Interviewer: The target is a clan AA aspartic protease from Cyanobacteriota: MIHGVVNLRREATLSLVVGNYSSGQREFINTVIDTGFDGFLSLPSEIITRLGLPWTISNPATLGDGSEVLFDFYTATVIWDGQYREVDIAASETEPLLGMAMLYGYRLQVDNVEGGIVEIKAL

The starting antibody Fv, numbered sequentially along each chain, is: VH: QVQLVQSGAEVKKPGASVKVSCKASGYTFTKHHINWVRQAPGQGLEWMGWINPKNGATDYAQKVQGRVTMTADTSTSTAYMDLRSLRSDDTAVYYCARLLLSSNEGDEDVWGQGTTVTVSS VL: DIVMTQTPLSLSVTPGQPASISCKSSQSSWEIENNALKYWYLQKPGQPPQLLIYELSKRASGVPDRFSGSGSGTDFTLKISRVEAEDVGIYYCMQDILYLPTFGQGTKVEIK

Co-folded model of the target and the binder:
Amino acid sequence: MIHGVVNLRREATLSLVVGNYSSGQREFINTVIDTGFDGFLSLPSEIITRLGLPWTISNPATLGDGSEVLFDFYTATVIWDGQYREVDIAASETEPLLGMAMLYGYRLQVDNVEGGIVEIKAL
Amino acid sequence: QVQLVQSGAEVKKPGASVKVSCKASGYTFTKHHINWVRQAPGQGLEWMGWINPKNGATDYAQKVQGRVTMTADTSTSTAYMDLRSLRSDDTAVYYCARLLLSSNEGDEDVWGQGTTVTVSS
Amino acid sequence: DIVMTQTPLSLSVTPGQPASISCKSSQSSWEIENNALKYWYLQKPGQPPQLLIYELSKRASGVPDRFSGSGSGTDFTLKISRVEAEDVGIYYCMQDILYLPTFGQGTKVEIK
Repeated sequence: MIHGVVNLRREATLSLVVGNYSSGQREFINTVIDTGFDGFLSLPSEIITRLGLPWTISNPATLGDGSEVLFDFYTATVIWDGQYREVDIAASETEPLLGMAMLYGYRLQVDNVEGGIVEIKAL
Repeated sequence: QVQLVQSGAEVKKPGASVKVSCKASGYTFTKHHINWVRQAPGQGLEWMGWINPKNGATDYAQKVQGRVTMTADTSTSTAYMDLRSLRSDDTAVYYCARLLLSSNEGDEDVWGQGTTVTVSS
Repeated sequence: DIVMTQTPLSLSVTPGQPASISCKSSQSSWEIENNALKYWYLQKPGQPPQLLIYELSKRASGVPDRFSGSGSGTDFTLKISRVEAEDVGIYYCMQDILYLPTFGQGTKVEIK
């Protein structure tokens, strides 16, 4: 079972350690849970550079207007529900986000008040 | 058959240095960290640090910070732990180990046989 | 620094009887609870340590099913359903937070 907290900005948050086996760099990252994000985790370029995360791929995606946009992806290691997990990192300059791919197979429960408990439990 | 084979026992005086070797075989040496763990007589296991043979990156336990250097030679698939300014409380068995700390392979650790280092006047 | 405390430090068991060893982290924040990998090791007399349990409850290759791991939060337990003579040695818990392992002080298991 994984726990987090609702912050003063009314965001459900969760602290993860994010690491890079090759460099040995690791850092606790406070993530905002975003059910509108379908990836695993997004990080700004400053954190990606600081951890030395290896680039994996640029994937094109087609926007609603038909144009193609490249999104950069990286690889990182997290610990999730007591297990080592290698996950894709989307590069984005927003605050760090935790997405639905990470939560797949889990129940998210949020006591939506300041300081409220976030609970993530395997289904 | 994954294997780590260590150098032989050492007897040293206080203030000297010791360099323990750990030769790896049966796997791709550069894909895994080598950790060093020591055990004083009648005591528990104490993690000392690791080295990544691919790029030479290291991390050391605070207790030995400043006195230890871990290196690797990829041409011989051999890791080294050099401990300087030896004290009597550095008397221990020193192990190298490939610890299961990643999702890269299997469900097993690999440990060397241990190297006894005795520090006495 | 995180200290891993094992209980008991010594255990004398009649052959065929169960044994249980507990491990507790000195820190019990949700940051530690969310992010700790949990392991058990056995060091038999005159041998290097060997992995028994990784990721809290997964048995390493060749480990008999009489060994089981469980726990929640910062507390975790090794159980041996029926202790055999070959199980004698010192058991260590270990916690890892991405490439930073910390061992417990050990539990000596002996046969009566």

Designer: Every structure and outcome here comes from computation rather than measurement.

Interviewer: Is heavy S102I, in CDR-H3, predicted to be a stronger or weaker binder than the start?

Designer: Neither; it is predicted to bind about equally. Serine rests against target Y21 and Y84, while isoleucine reaches only Y84. A branched hydrophobic side chain seems to bring no net benefit, so the start remains the running best.

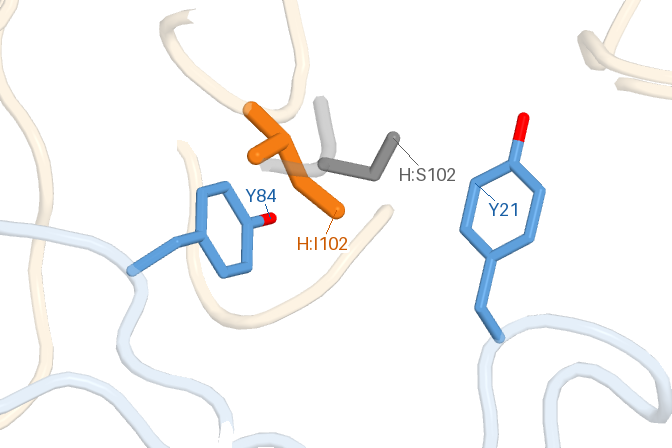
Heavy S102I beside target Y21 and Y84, with the old side chain gray, the new one orange and target residues blue. Each close-up shows one of several predicted models, with close polar atoms joined by dashes; the text counts only contacts that most of the models share.

Interviewer: Where does light Y99S, in CDR-L3, land relative to the running best?

Designer: Far below it in the predictions. Tyrosine lies against target loop residues N20 and Y21 and hydrogen-bonds to the Y21 backbone. The serine design cannot be placed reliably on the target, so its contacts are unknown. Serine is probably too small to support this loop. Tyrosine stays.

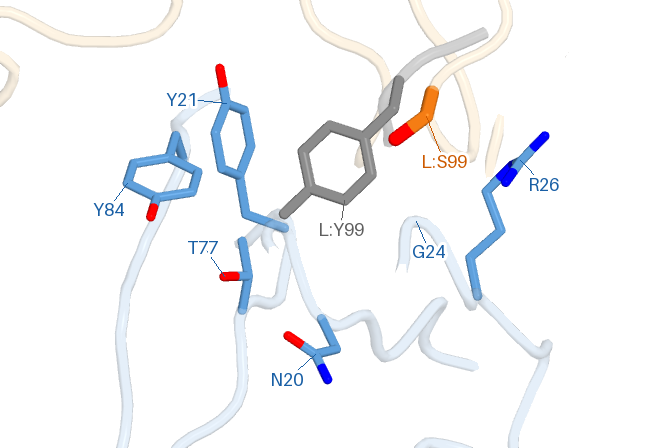
Light Y99S, laid onto the earlier design's pose, near target N20, Y21 and G24.

Interviewer: Does light N35W, in CDR-L1, make the association less stable?

Designer: No, the modelled association becomes more stable. Asparagine hydrogen-bonds to the backbone of target S15 and V17 and touches L16, V17 and F28. Tryptophan gives up those backbone bonds but keeps the packing, extends it to S15 and hydrogen-bonds to that residue. Light E33 also gains a hydrogen bond to target H3. The broad ring plausibly covers these largely hydrophobic strands better. This design becomes the running best.

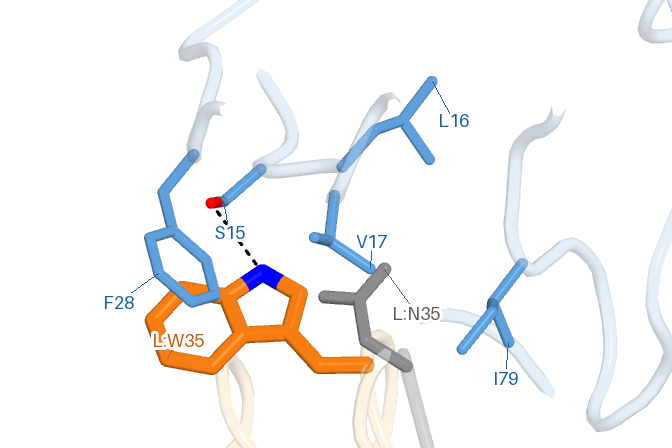
Light N35W with target S15, L16, V17 and F28.

Interviewer: Does neighbouring light N34S bind more tightly or more loosely in the model?

Designer: More loosely, by prediction, so it is dropped. Asparagine sits against target I2 and hydrogen-bonds to the backbone of H3 and S15. Serine only grazes H3, and light W35 loses its hydrogen bond to target S15. The longer amide appears necessary to reach that backbone.

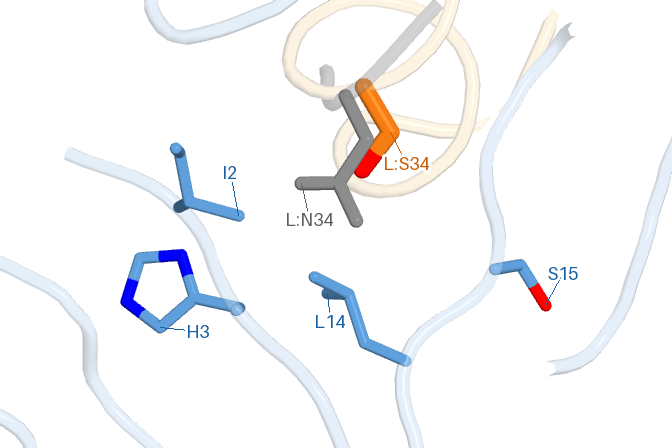
Light N34S with target I2, H3 and S15.

Interviewer: Which better describes light W35I, a stronger binder than the running best or a weaker one?

Designer: A weaker one, as computed. Isoleucine still meets target L16, V17 and F28, but loses tryptophan's packing and hydrogen bond at S15. The bond from light E33 to target H3 goes too. Hydrophobic character alone apparently cannot replace the ring.

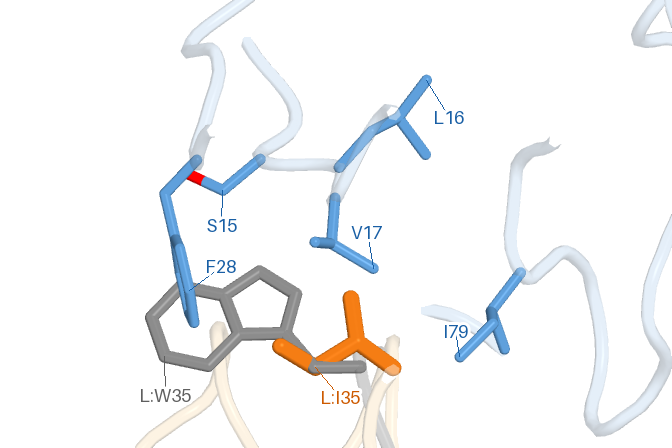
Light W35I beside target S15, L16, V17 and F28.

Interviewer: And where does light W35V land?

Designer: Below the running best in predicted binding. Valine likewise keeps target L16, V17 and F28 without reaching S15. Hydrogen bonds from light E33 to target H3 and from light N34 to the target S15 backbone disappear. This suggests that tryptophan, with its breadth and ring NH, both engages S15 and helps position its own loop. It is kept.

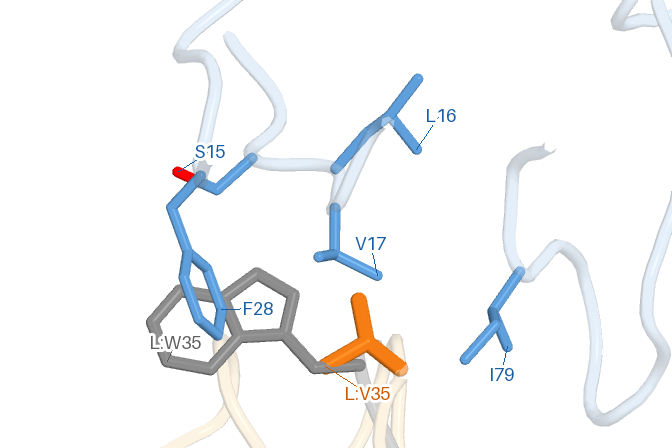
Light W35V near target S15, L16, V17 and F28.

Interviewer: Back in CDR-H3, does heavy S102R destabilize the association?

Designer: No, the association is predicted to become more stable. In the running best, serine only brushes target Y84. Arginine lies against target Y21, although heavy L101 loses its packing on target Y84. A long side chain with a flat, charged end can suit an aromatic ring, which may explain the gain. The mutation is carried forward with light N35W.

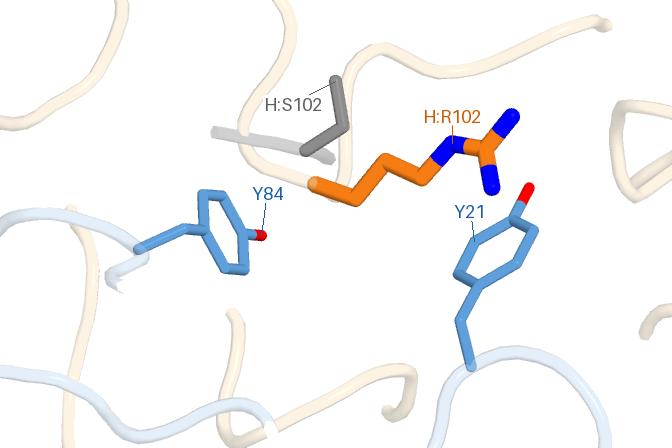
Heavy S102R with target Y21 and Y84.

Interviewer: With heavy N55L, in CDR-H2, is binding expected to be tighter or looser?

Designer: Far looser, in the prediction. Asparagine hydrogen-bonds to both the backbone and side chain of target S22. Leucine is similar in size and still touches S22, but its side chain cannot form hydrogen bonds. This loop seems to need a polar partner, so asparagine stays.

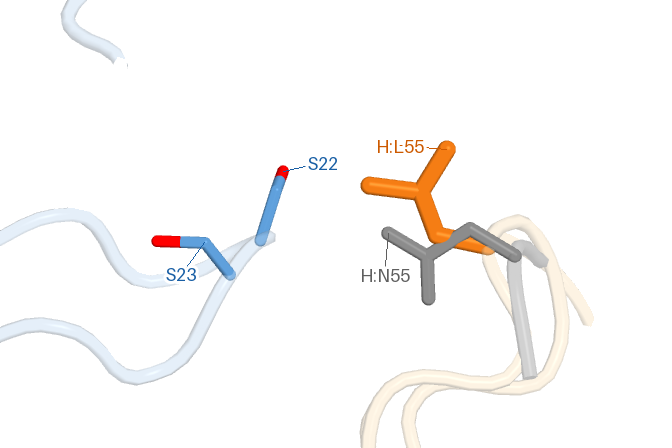
Heavy N55L beside target S22 and S23.

Interviewer: Is light L98Y, in CDR-L3, a stronger or weaker binder than the running best?

Designer: It is predicted to be much weaker. Leucine nestles among target V17, V18, R26, T77, I79 and Y84, with its backbone hydrogen-bonded to R26. Tyrosine keeps all of that, adds G19 and hydrogen-bonds to the backbone of G19 and T77. The contacts don't explain the drop, though the larger ring might crowd the site. Leucine is retained.

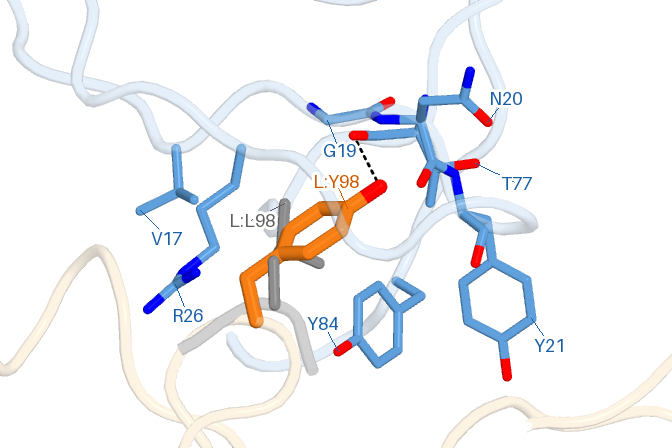
Light L98Y among target V17, G19, R26, T77 and Y84.

Interviewer: Where does heavy L101G, in CDR-H3, fall against the running best?

Designer: On par in the predictions. Leucine hydrogen-bonds to target Y84 through its own backbone, whereas glycine only skims Y21 and Y84. Neither that bond nor the leucine side chain appears to contribute much overall. The running best is unchanged.

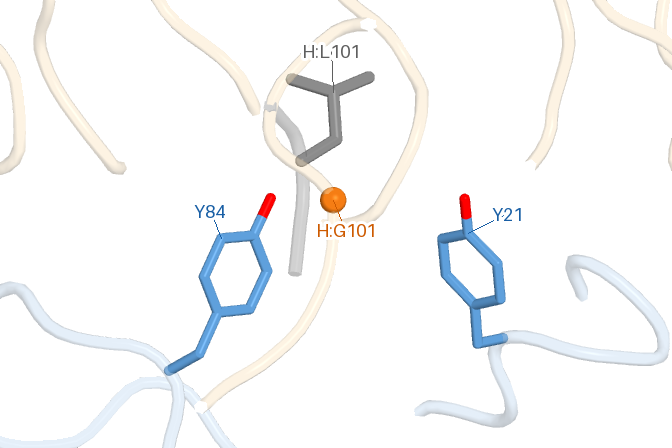
Heavy L101G near target Y21 and Y84.

Interviewer: Does light L37V, in CDR-L1, make the complex less stable?

Designer: No, the computed complex is more stable. Leucine touches target I79, G82, Q83 and Y84, while valine keeps just I79 and Y84. Meanwhile, light Y39 comes to rest on target Y84, and light E55 gains a hydrogen bond to that residue's backbone. The shorter side chain may let its neighbours settle closer. Light L37V joins the running best.

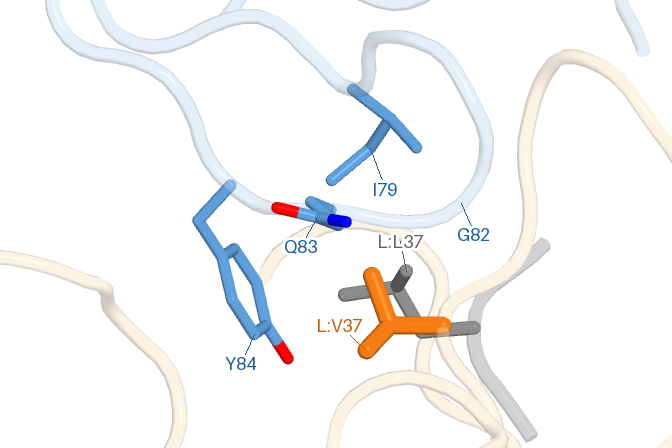
Light L37V with target I79, G82, Q83 and Y84.

Interviewer: Does light I97W, in CDR-L3, hold the target more tightly or more loosely?

Designer: More loosely, according to the model. Isoleucine contacts target V17 and F28, and tryptophan retains only F28. Light W35 also loses its hold on target V17 and its hydrogen bond to S15, while light E33 loses its bond to target H3. Another large ring may compete with light W35 for the same patch. Isoleucine stays.

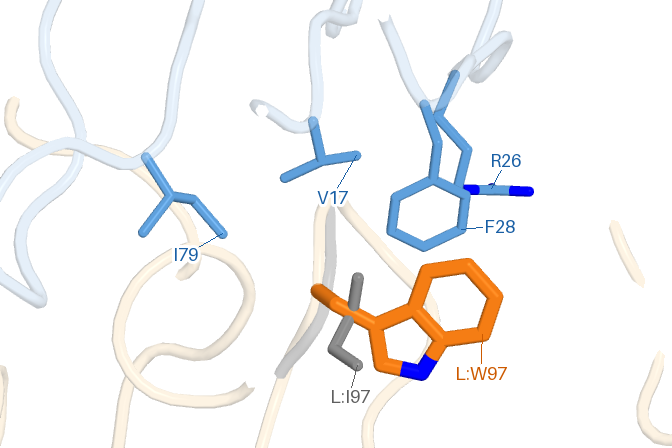
Light I97W beside target V17 and F28.

Interviewer: Which describes light K58N, in CDR-L2, a stronger binder or a weaker one?

Designer: Neither; predicted binding is about the same. Lysine hydrogen-bonds to target Q83, which the shorter asparagine hardly reaches. That bond seems dispensable, perhaps because water can satisfy these polar groups just as well. The mutation is not carried forward.

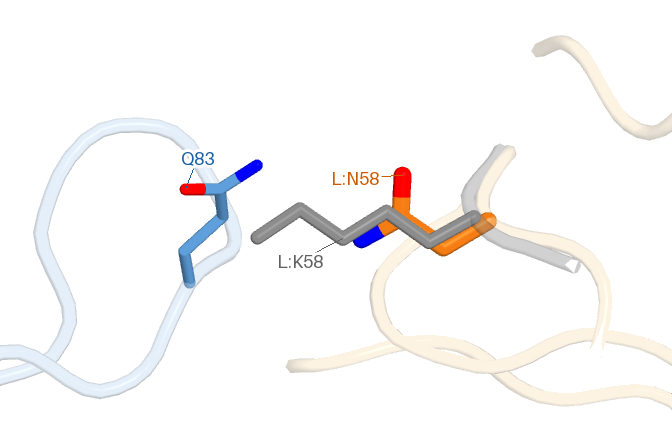
Light K58N near target Q83.

Interviewer: Where does light L98Y land now that the running best includes light V37?

Designer: Below it in predicted binding. Tyrosine preserves leucine's contacts, adds target G19 and Y21, and again hydrogen-bonds to the backbone of G19 and T77. Elsewhere, light W30 and V37 gain contacts, but light Y39 loses target Y84, light I97 loses target V17, and light Y99 loses target N20. Accommodating the ring may cost its neighbours more than the new bonds return, so leucine remains.

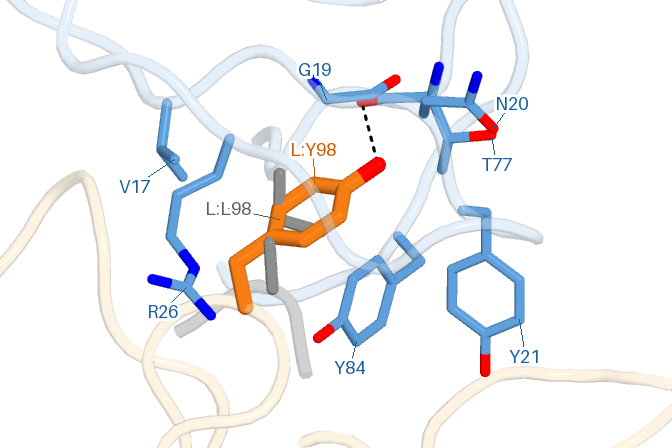
Light L98Y with target V17, G19, N20, Y21, T77 and Y84.

Interviewer: Does heavy W50V, in CDR-H2, make the association less stable?

Designer: Yes, its predicted stability falls. Tryptophan lies on target G24, while valine makes no lasting contact with the target. Light Y99 also loses its packing on target N20 and its hydrogen bond to the Y21 backbone. Glycine has no side chain to offer, so reaching it probably takes a large residue, which may also brace light Y99. Tryptophan is kept.

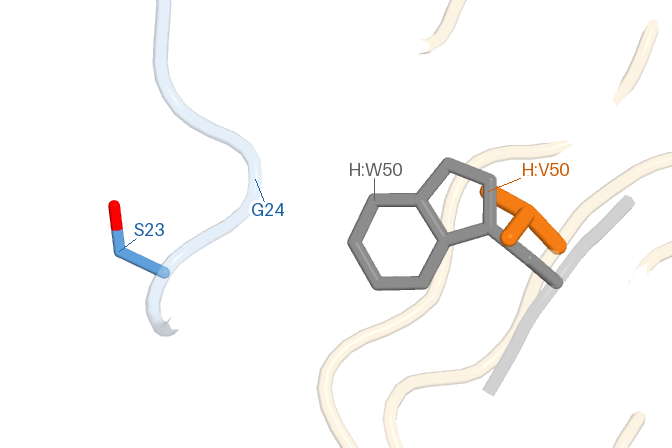
Heavy W50V beside target S23 and G24.

Interviewer: Is light Y99M expected to bind more tightly or more loosely than the running best?

Designer: Neither; it is expected to bind about as well. Tyrosine touches target N20, Y21 and G24 and hydrogen-bonds to the Y21 backbone. Methionine rests on Y21 and Y84, bonding to Y84 through its own backbone. Light I97 gains a backbone bond to target R26, while light L100 and heavy S103 lose packing. Given the serine result, bulk seems to matter more here than the ring or its hydroxyl. The running best stands.

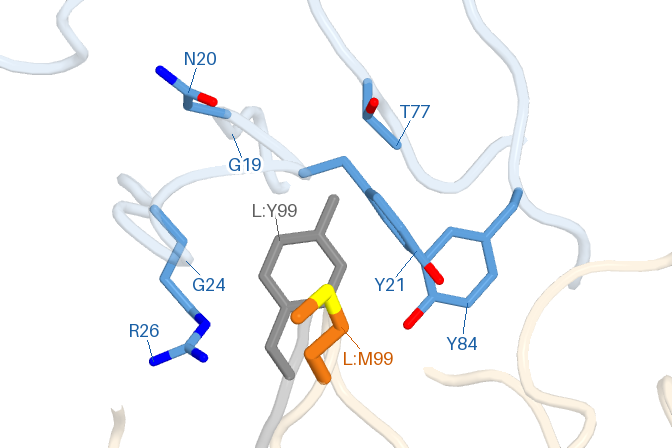
Light Y99M among target N20, Y21, G24, R26 and Y84.

Interviewer: Which design is best overall?

Designer: The one combining light N35W, heavy S102R and light L37V. It is predicted to bind far better than the start, and its interface is modelled with confidence. Its sequence is: VH: QVQLVQSGAEVKKPGASVKVSCKASGYTFTKHHINWVRQAPGQGLEWMGWINPKNGATDYAQKVQGRVTMTADTSTSTAYMDLRSLRSDDTAVYYCARLLLRSNEGDEDVWGQGTTVTVSS VL: DIVMTQTPLSLSVTPGQPASISCKSSQSSWEIENWAVKYWYLQKPGQPPQLLIYELSKRASGVPDRFSGSGSGTDFTLKISRVEAEDVGIYYCMQDILYLPTFGQGTKVEIK

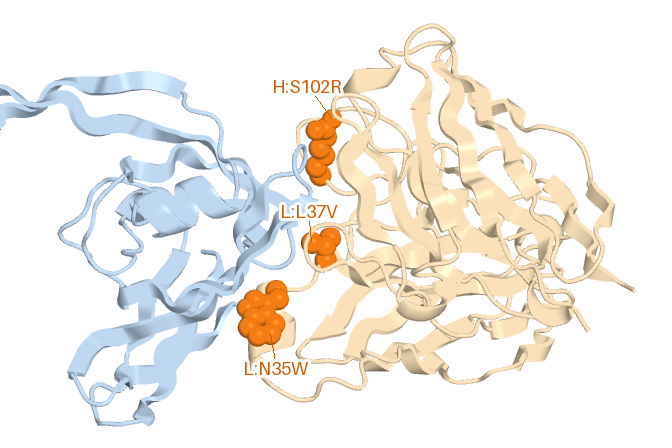
The whole final complex, with the target pale blue, the binder pale orange and the side chains that differ from the start as orange spheres.

Interviewer: What does this target want from a binder?

Designer: Along the target strands, the predictions favor a broad aromatic side chain able to hydrogen-bond at light 35, covering target S15 to V17 and F28. Nearby they favor moderate aliphatic residues: isoleucine at light 97, leucine at light 98 and the compact valine at light 37, beside target I79 and Y84.

Around target N20 to G24, they favor reach and bulk, with arginine at heavy 102, tryptophan at heavy 50, and tyrosine or methionine at light 99. Asparagines at light 34 and heavy 55 supply hydrogen bonds to the target backbone and are worth preserving. Heavy 101 and light 58 tolerate the replacements tried.

The predictions argue against shrinking light 34, light 35 or heavy 50, placing serine at light 99, making heavy 55 hydrophobic, or putting large rings at light 97 and 98, even when a ring adds contacts.